The target is a universal stress protein, or possibly a single domain of one. The site considered here combines strand residues near its C-terminus with parts of two helices, the neighboring loops and the N-terminus.

Target sequence: MLKRILIAVDGSDHAHKALEQAVVLAESLKQPASLIIVHVNPSISLNEPALGVDLEARIAEEGQHIIQPVNELLAARSVHYETLLIAGDPVNEICRVAKDRSCDLIVMGTAGKSMLAEIVVGSVSHGVLKHAGCPVITVK

The starting design is a 63-residue minibinder: NRPTLYIPLNIFVKKEDATEKVIEEKLNKLLSKISEFLGVEAGPPQIFEEDDGYTLRYDLKIN

In silico complex, binder last:
């Protein structure tokens, strides 16, 4: 039974399509599912605070551009969701959240931007597929 | 004018754990639950062999 669905977003077109498909899936369920929208920023780590910048403010600022389309898409929908903005390694953090929140399904895009898009296989989505404890929908 | 929506479900099984019977049993249980909720039937799976296991893909059809 699908009760909790994690959607990983990074601002790419593939991630946006993945979110749209996850919403369609959730709306088609006979029992309501909760959505957990996760963005992991790999550029922000504990080793970068040497700039003296408020780390929480940087995470929020960089995450705002990615989460704003999520809020716009879901504002007109009757789905329960929450958003998580996390700094760290995307594969580890996505799999950790899925485990900690007992997610039944992970939805994510298969690739970001590439110079040779037809041969790009997203290392994050492939790593999540191999290490997650639940099935993964990868959207091209 | 409205395209059929396909939602690709992927499951990876490590080669050391993989038998075709175990893979089919796990996938059939999951797809049965998904198909019952969605009211759509999943098509037959596509199986892709990888160096360290198998990626199984079902295209879930939404009308």
């Amino acid at each position: 039974m699908l009760k909790r669905i994690l959607i990983a977003v990074d601002g790419s077109d593939h991630a946006h399509k993945a979110l749209e498909q996850a919403v369609v899936l959730a709306e088609s369920l006979k029992q309501p599912a909760s959505l957990i929208i996760v963005h992991v920023n790999p550029s922000i780590s504990l080793n970068e605070p040497a700039l003296g910048v408020d780390l929480e403010a940087r995470i929020a600022e960089e995450g705002q551009h990615i989460i704003q389309p999520v809020n716009e898409l879901l504002a007109a929908r009757s789905v329960h969701y929450e958003t998580l903005l996390i700094a760290g390694d995307p594969v580890n953090e996505i799999c950790r959240v899925a485990k900690d929140r007992s997610c039944d399904l992970i939805v994510m895009g298969t690739a970001g931007k590439s110079m040779l898009a037809e041969i790009v296989v997203g290392s994050v989505s492939h790593g999540v597929l191999k290490h997650a404890g639940c099935p993964v929908i990868t959207v091209k | 004018n409205r395209p059929t929506l396909y939602i690709p479900l992927n499951i990876f099984v490590k080669k050391e754990d993989a038998t075709e019977k175990v893979i089919e049993e796990k996938l059939n249980k999951l797809l049965s639950k998904i198909s019952e909720f969605l009211g759509v039937e999943a098509g037959p799976p596509q199986i892709f062999e990888e160096d360290d296991g198998y990626t199984l893909r079902y295209d879930l059809k939404i009308n």

All structures here are predicted, and every verdict on binding is computed from their interfaces rather than measured. Each mutant is built on and compared with the parent sequence, meaning the best design up to that point. Edits are always to the binder.

### Mutant 1: Leu38→Glu

Leu38 sits in a binder loop. Its contacts are unknown, since the starting design cannot be placed reliably on the target. The predicted effect of Leu38→Glu is highly favorable for binding.

Glu38 makes a main-chain hydrogen bond with the backbone of target Ser28 and rests against target Lys30. Leucine could offer the same backbone atoms, so the likely advantage is that an acidic side chain suits a spot beside a lysine. This becomes the parent sequence.

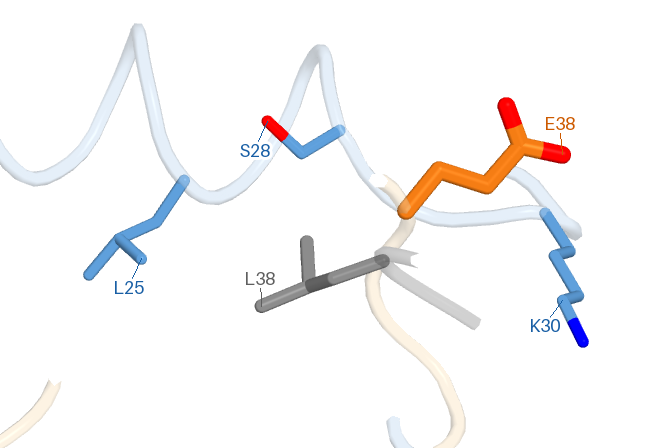
Leu38→Glu, with the old side chain in gray, the new one in orange, and target Leu25, Ser28 and Lys30 in blue. The close-ups each come from a single predicted structure, whose polar contacts are dashed; the text follows the consensus of the predictions, so the two can differ.

### Mutant 2: Glu36→Phe

Glu36, in the binder's helix, lies against target Met1 and Leu2 and hydrogen-bonds to their backbone, while its own backbone bonds to that of target Lys30. The model estimates that Glu36→Phe greatly diminishes binding.

The binder no longer has a dependable placement, so there are no new contacts to inspect. A rigid, bulky ring may fit poorly beside the target's N-terminus. Glu36 stays.

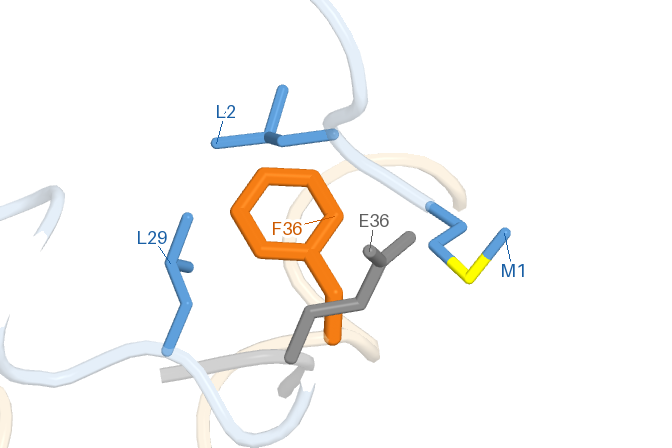
Glu36→Phe, shown with target Met1, Leu2 and Leu29.

### Mutant 3: Thr55→Ile

Thr55, on the binder's fourth strand, only grazes target Leu129. In the presence of Thr55→Ile, predicted binding appears enhanced.

Ile55 now sits properly against Leu129, and binder Asn10 gains a hydrogen bond to target Thr138. Isoleucine keeps the β-branching that strands favor while replacing a hydroxyl with more hydrocarbon, which probably suits a leucine neighbor. The edit is carried forward.

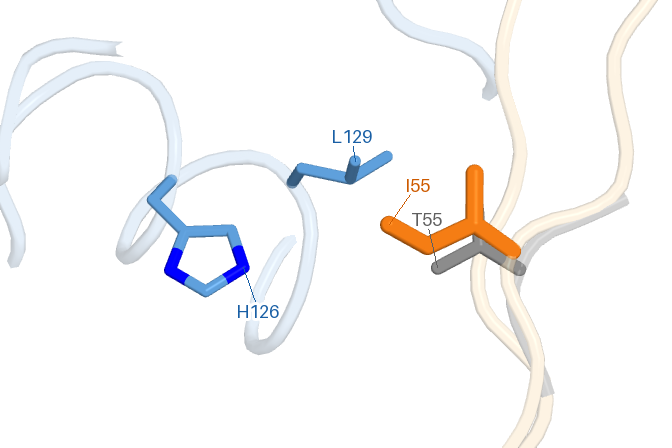
Thr55→Ile beside target His126 and Leu129.

### Mutant 4: Glu50→Ser and Ile55→Tyr

Glu50, on the binder's third strand, hydrogen-bonds to target His126 and forms a salt bridge with target Lys30. Binder Ile55 covers target Leu129. Together, the edits make for an essentially unchanged binder in the prediction.

Ser50 has no lasting contact, but Tyr55 reaches target Ile119, His126 and Leu129 and hydrogen-bonds to the histidine. Binder Ile11, Phe48 and Arg57 pick up contacts, while binder Asn10 loses its side-chain hydrogen bonds. Gains and losses may cancel, and neither edit is kept.

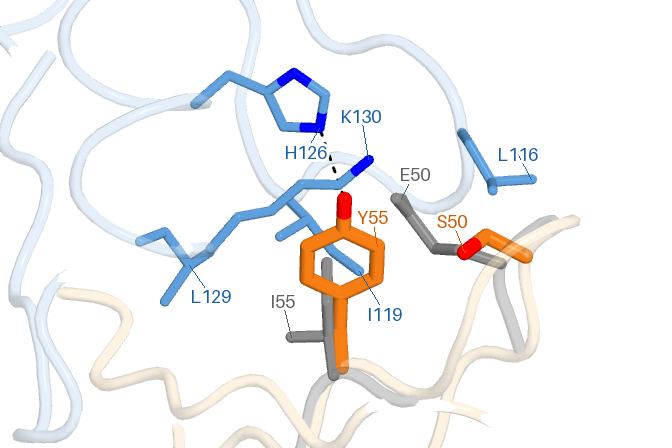
Ile55→Tyr and Glu50→Ser with target Leu116, Ile119, His126, Leu129 and Lys30.

### Mutant 5: Val40→Trp

Val40, on the binder's second strand, has only glancing contact with target Leu25 and Ser28. In the Val40→Trp mutant, computed binding is preserved.

Trp40 leans on Leu25, but binder Ile62 loses its contact with that same residue. The ring seems to substitute for existing packing without adding much. The parent sequence keeps valine.

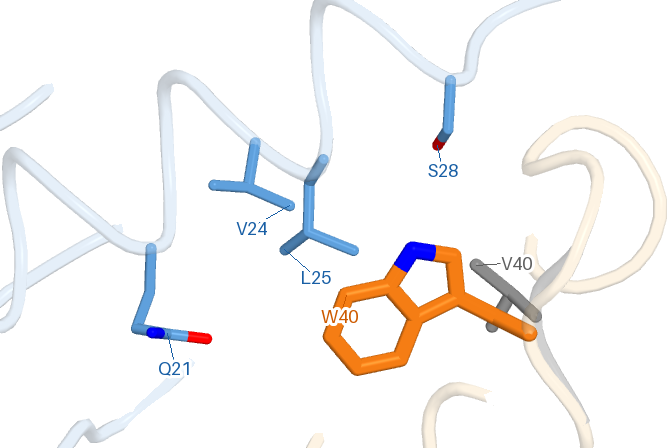
Val40→Trp near target Gln21, Val24, Leu25 and Ser28.

### Mutant 6: Leu9→Trp and Phe12→Trp

On the binder's first strand, Leu9 contacts target Pro135 and Ile137, and Phe12 contacts target Leu129 and Lys130. The predicted effect of the pair is unfavorable for binding.

Both tryptophans retain those partners, Trp9 also reaches target Leu2 and Leu105, and binder Arg2 and Leu5 meet target Val24. These extra contacts do not explain the decline. Crowding is possible, but neither edit can be singled out, and both are dropped.

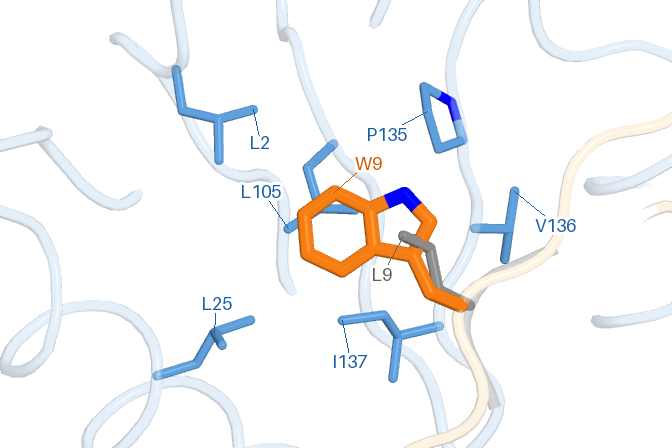
Leu9→Trp among target Leu2, Leu25, Leu105, Pro135, Val136 and Ile137.

### Mutant 7: Asn10→Ser

Binder Asn10, also on the first strand, pairs backbone to backbone with target Val136 and touches target Leu129. Its side chain hydrogen-bonds to the Val136 backbone and to target Thr138. The model estimates that Asn10→Ser leaves binding about the same.

Ser10 gives up the side-chain bonds but retains the pairing and the Leu129 contact, while binder Ile11 meets target Cys134. The main chain probably matters more here than the amide. The edit is not kept.

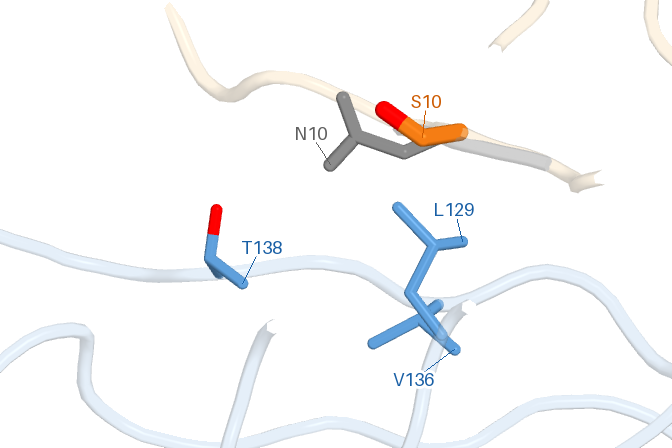
Asn10→Ser with target Leu129, Val136 and Thr138.

### Mutant 8: Phe37→Asn

From a binder loop, Phe37 nestles among target Leu2, Leu25, Ser28 and Leu29. With Phe37→Asn present, modelled binding appears diminished.

Asn37 reaches only Leu29. Binder Pro8 and Lys33 also lose contacts, although binder Leu5 gains packing and Glu38 forms a salt bridge with target Lys30. A small polar amide presumably cannot cover this leucine cluster as an aromatic ring does. Phe37 stays.

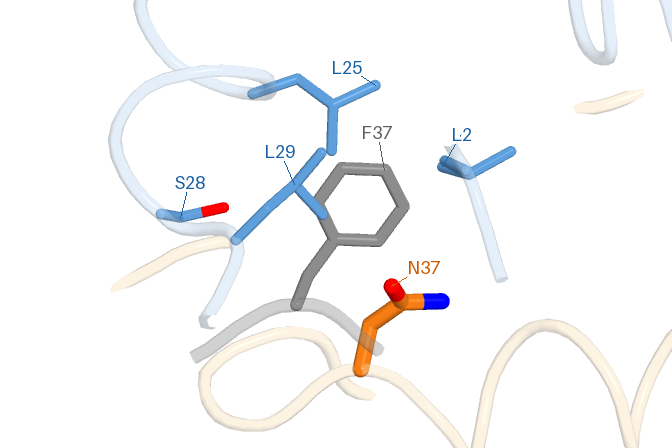
Phe37→Asn facing target Leu2, Leu25, Ser28 and Leu29.

### Mutant 9: Glu50→Asp

This edit shortens the binder side chain that engages target His126 and Lys130. Against the target, Glu50→Asp is predicted to make for an equivalent binder.

Asp50 holds the hydrogen bond to His126 but loses the salt bridge, suggesting that this ion pair adds little, as is common where water competes for the charges. The parent sequence is unchanged.

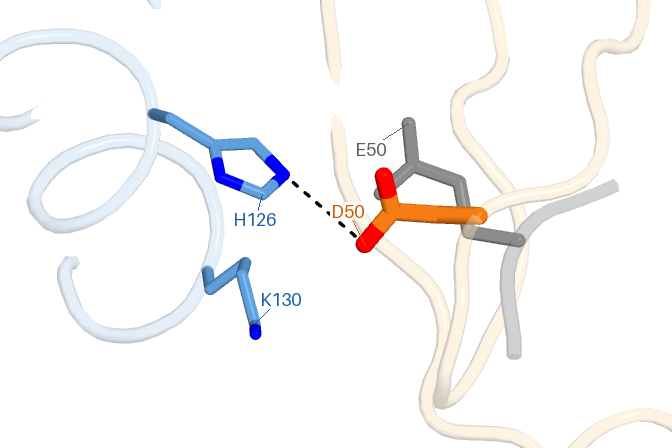
Glu50→Asp next to target His126 and Lys30.

### Mutant 10: Asn10→Glu and Glu36→Asp

Binder Asn10 contacts target Leu129, Val136 and Thr138, while binder Glu36 contacts target Met1, Leu2 and Lys30. In this double mutant, predicted binding is preserved.

Glu10 loses the amide's hydrogen bonds. Asp36 stops packing against Leu2 but still bonds to its backbone. Binder Lys33 now touches Leu2, and binder Ile11 touches target Cys134. Both edited positions retain their main-chain hydrogen bonds, which may explain the tolerance. Neither edit is adopted.

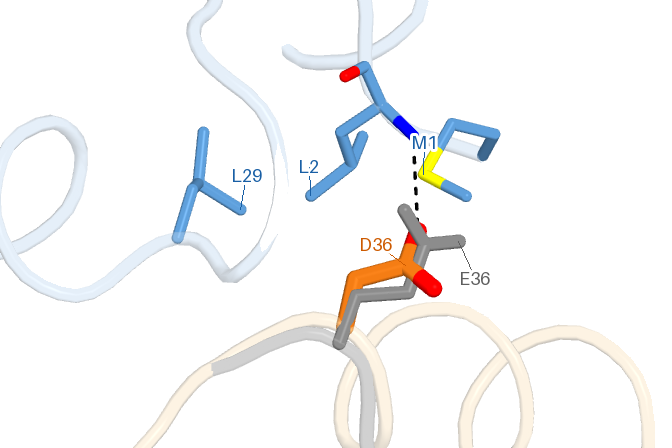
Glu36→Asp with target Met1, Leu2 and Leu29.

### Mutant 11: Glu38→Asp

Binder Glu38 shares a backbone hydrogen bond with target Ser28 and lies against target Lys30. The computed effect of Glu38→Asp is neutral for binding.

Asp38 reproduces these interactions, so the exact length of the acidic side chain seems unimportant. Glutamate remains in the parent sequence.

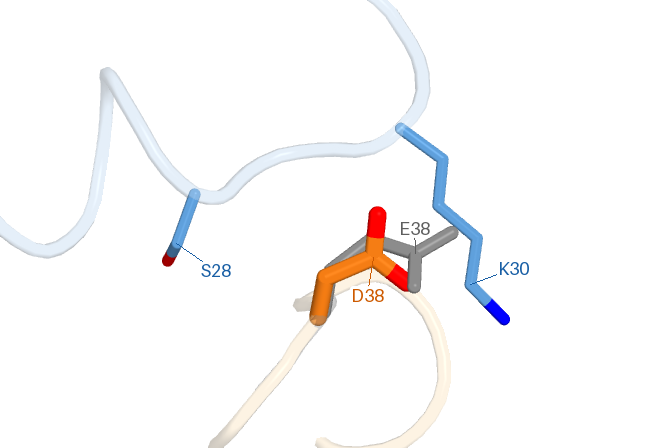
Glu38→Asp beside target Ser28 and Lys30.

### Mutant 12: Ile7→Val and Lys29→Leu

Ile7, on the binder's first strand, touches target Gln21 and Ile137. Lys29, in the binder's helix, has no consistent partner on the target. The model estimates that the two edits together boost binding.

Val7 retains only Ile137, and binder Leu29 still makes no regular contact. Binder Leu5 gains target Val24 and Leu25, and binder Ile11 gains target Cys134. Meanwhile, binder Pro8 and Asn10 lose hydrogen bonds to target Thr138, and binder Lys33 leaves target Pro135.

The smaller valine might let its strand settle differently, or leucine might stabilize the helix, but their contributions cannot be separated. Both are carried forward.

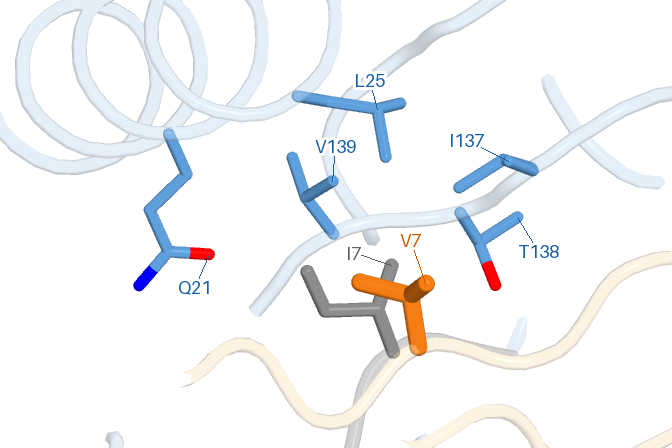
Ile7→Val with target Gln21, Leu25, Ile137, Thr138 and Val139.

### Mutant 13: Glu36→Met and Glu38→Asp

Binder Glu36 rests on target Met1 and Leu2 and bonds to the backbone of target Lys30, while binder Glu38 engages target Ser28 and Lys30. In the presence of both edits, predicted binding appears unaffected.

Met36 loses only the Met1 contact, and Asp38 behaves like the glutamate. Position 36 therefore seems not to need a charge, which points to shape as the trouble with phenylalanine. Neither edit is kept.

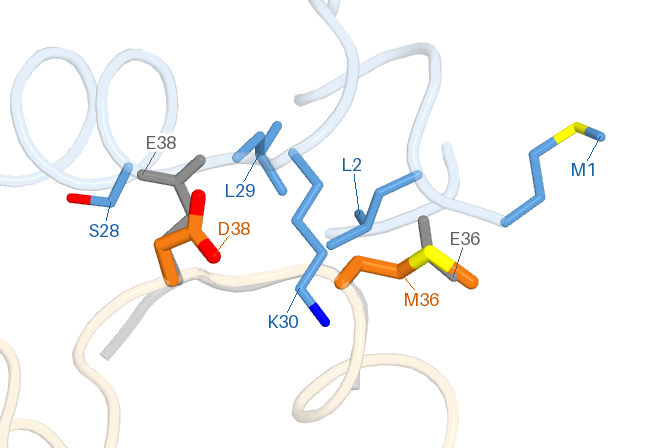
Glu36→Met and Glu38→Asp with target Met1, Leu2, Ser28, Leu29 and Lys30.

### Mutant 14: Ser35→Glu

Ser35, in the binder's helix, hydrogen-bonds through its backbone to target Lys30. Ser35→Glu makes for a binder of about the same expected strength.

Glu35 keeps that bond and adds no salt bridge, probably because the side chain faces away from the target. Serine stays.

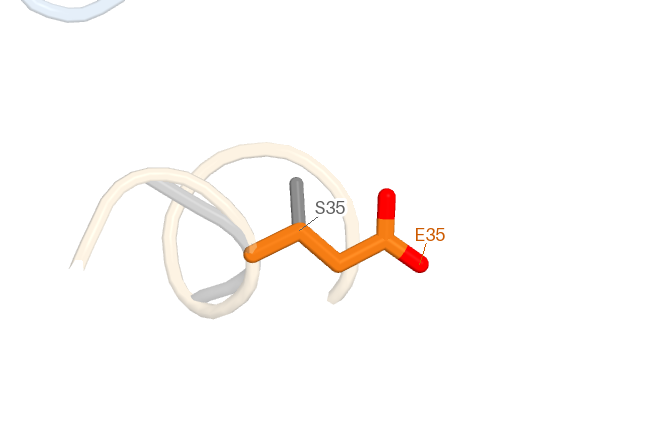
Ser35→Glu, with no target residue near enough to be drawn.

### Mutant 15: Glu38→Thr and Ile62→Leu

Binder Glu38 contacts target Ser28 and Lys30, and Ile62, on the binder's fourth strand, brushes target Leu25 and Ser28. In this mutant, computed binding is diminished.

Thr38 retains the old contacts and adds a hydrogen bond to the Ser28 backbone. Leu62 settles against target Val24 and Leu25, and binder Asn10 and Glu36 gain hydrogen bonds. None of this accounts for the drop. Losing the negative charge near Lys30 is a plausible cause, but Ile62→Leu could also be responsible. Both edits are discarded.

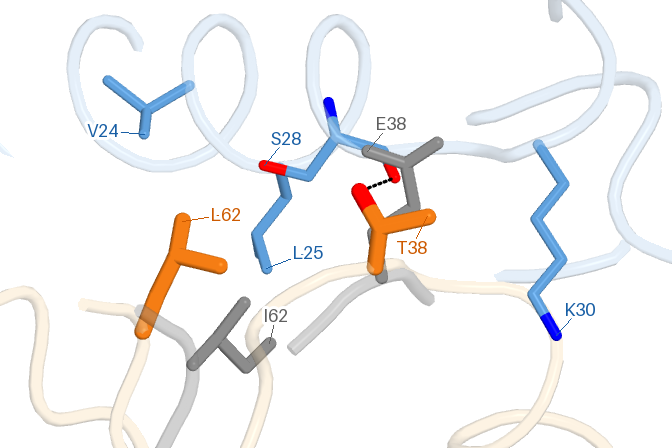
Glu38→Thr and Ile62→Leu with target Val24, Leu25, Ser28 and Lys30.

### Mutant 16: Phe12→Ser

The ring of binder Phe12 lies across target Leu129 and Lys130. The predicted effect of Phe12→Ser is neutral for binding.

Ser12 hydrogen-bonds to the backbone of those same residues, which may compensate for the missing ring. Elsewhere, binder Leu29 meets target Pro135, and binder Asp52 stops packing against Lys130. The edit is not adopted.

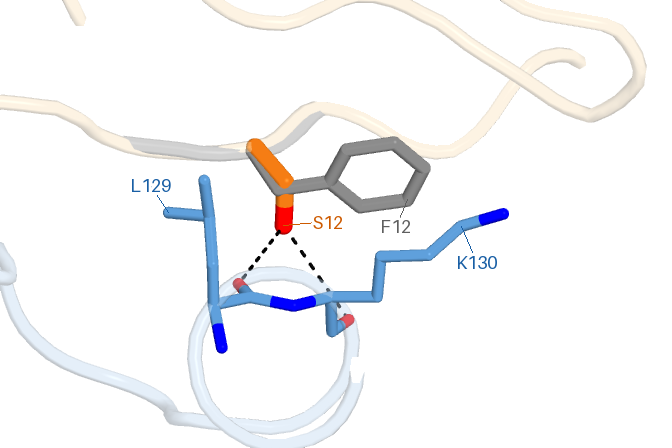
Phe12→Ser beside target Leu129 and Lys130.

### The best design and what the target wants

The best design overall is mutant 12, which carries Ile7→Val, Lys29→Leu, Leu38→Glu and Thr55→Ile. It is predicted to bind far better than the start, with a confidently modelled interface.

Its sequence: NRPTLYVPLNIFVKKEDATEKVIEEKLNLLLSKISEFEGVEAGPPQIFEEDDGYILRYDLKIN

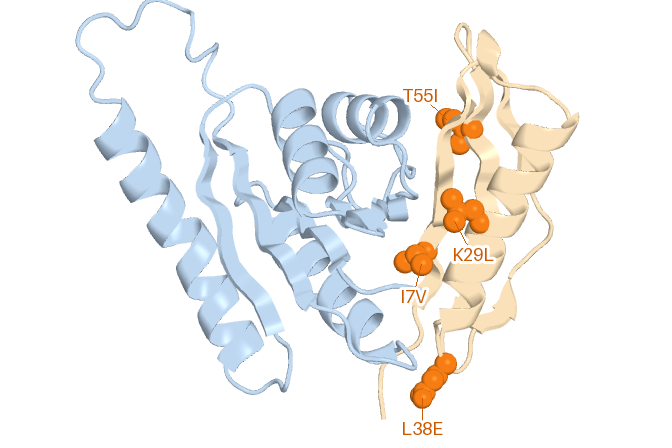
The whole final complex, with the target in pale blue, the binder in pale orange, and the side chains that differ from the start as orange spheres.

The predictions favor an acidic residue, Glu or Asp, at binder position 38 beside target Lys30. Next to it, they favor a large hydrophobic group such as Phe37 over target Leu2, Leu25 and Leu29. At binder position 55, isoleucine is preferred to threonine for covering target Leu129.

The binder's first strand carries much of the remaining interface. Position 10 pairs with the backbone of target Val136, while medium-sized aliphatic residues at 5, 7, 9 and 11 cover target Val24, Leu25, Cys134, Pro135 and Ile137. Binder Val7 and Leu29 are supported only as a pair. Binder positions 10, 12, 35, 40 and 50 each tolerate a substitution, and 36 accepts Asp or Met in the combinations tried.

The predictions argue against leucine at 38, phenylalanine at 36 and a small polar residue at 37, as well as the pairs Trp9 with Trp12 and Thr38 with Leu62. Both pairs add contacts yet lower predicted binding, so a busier interface is not in itself a better one.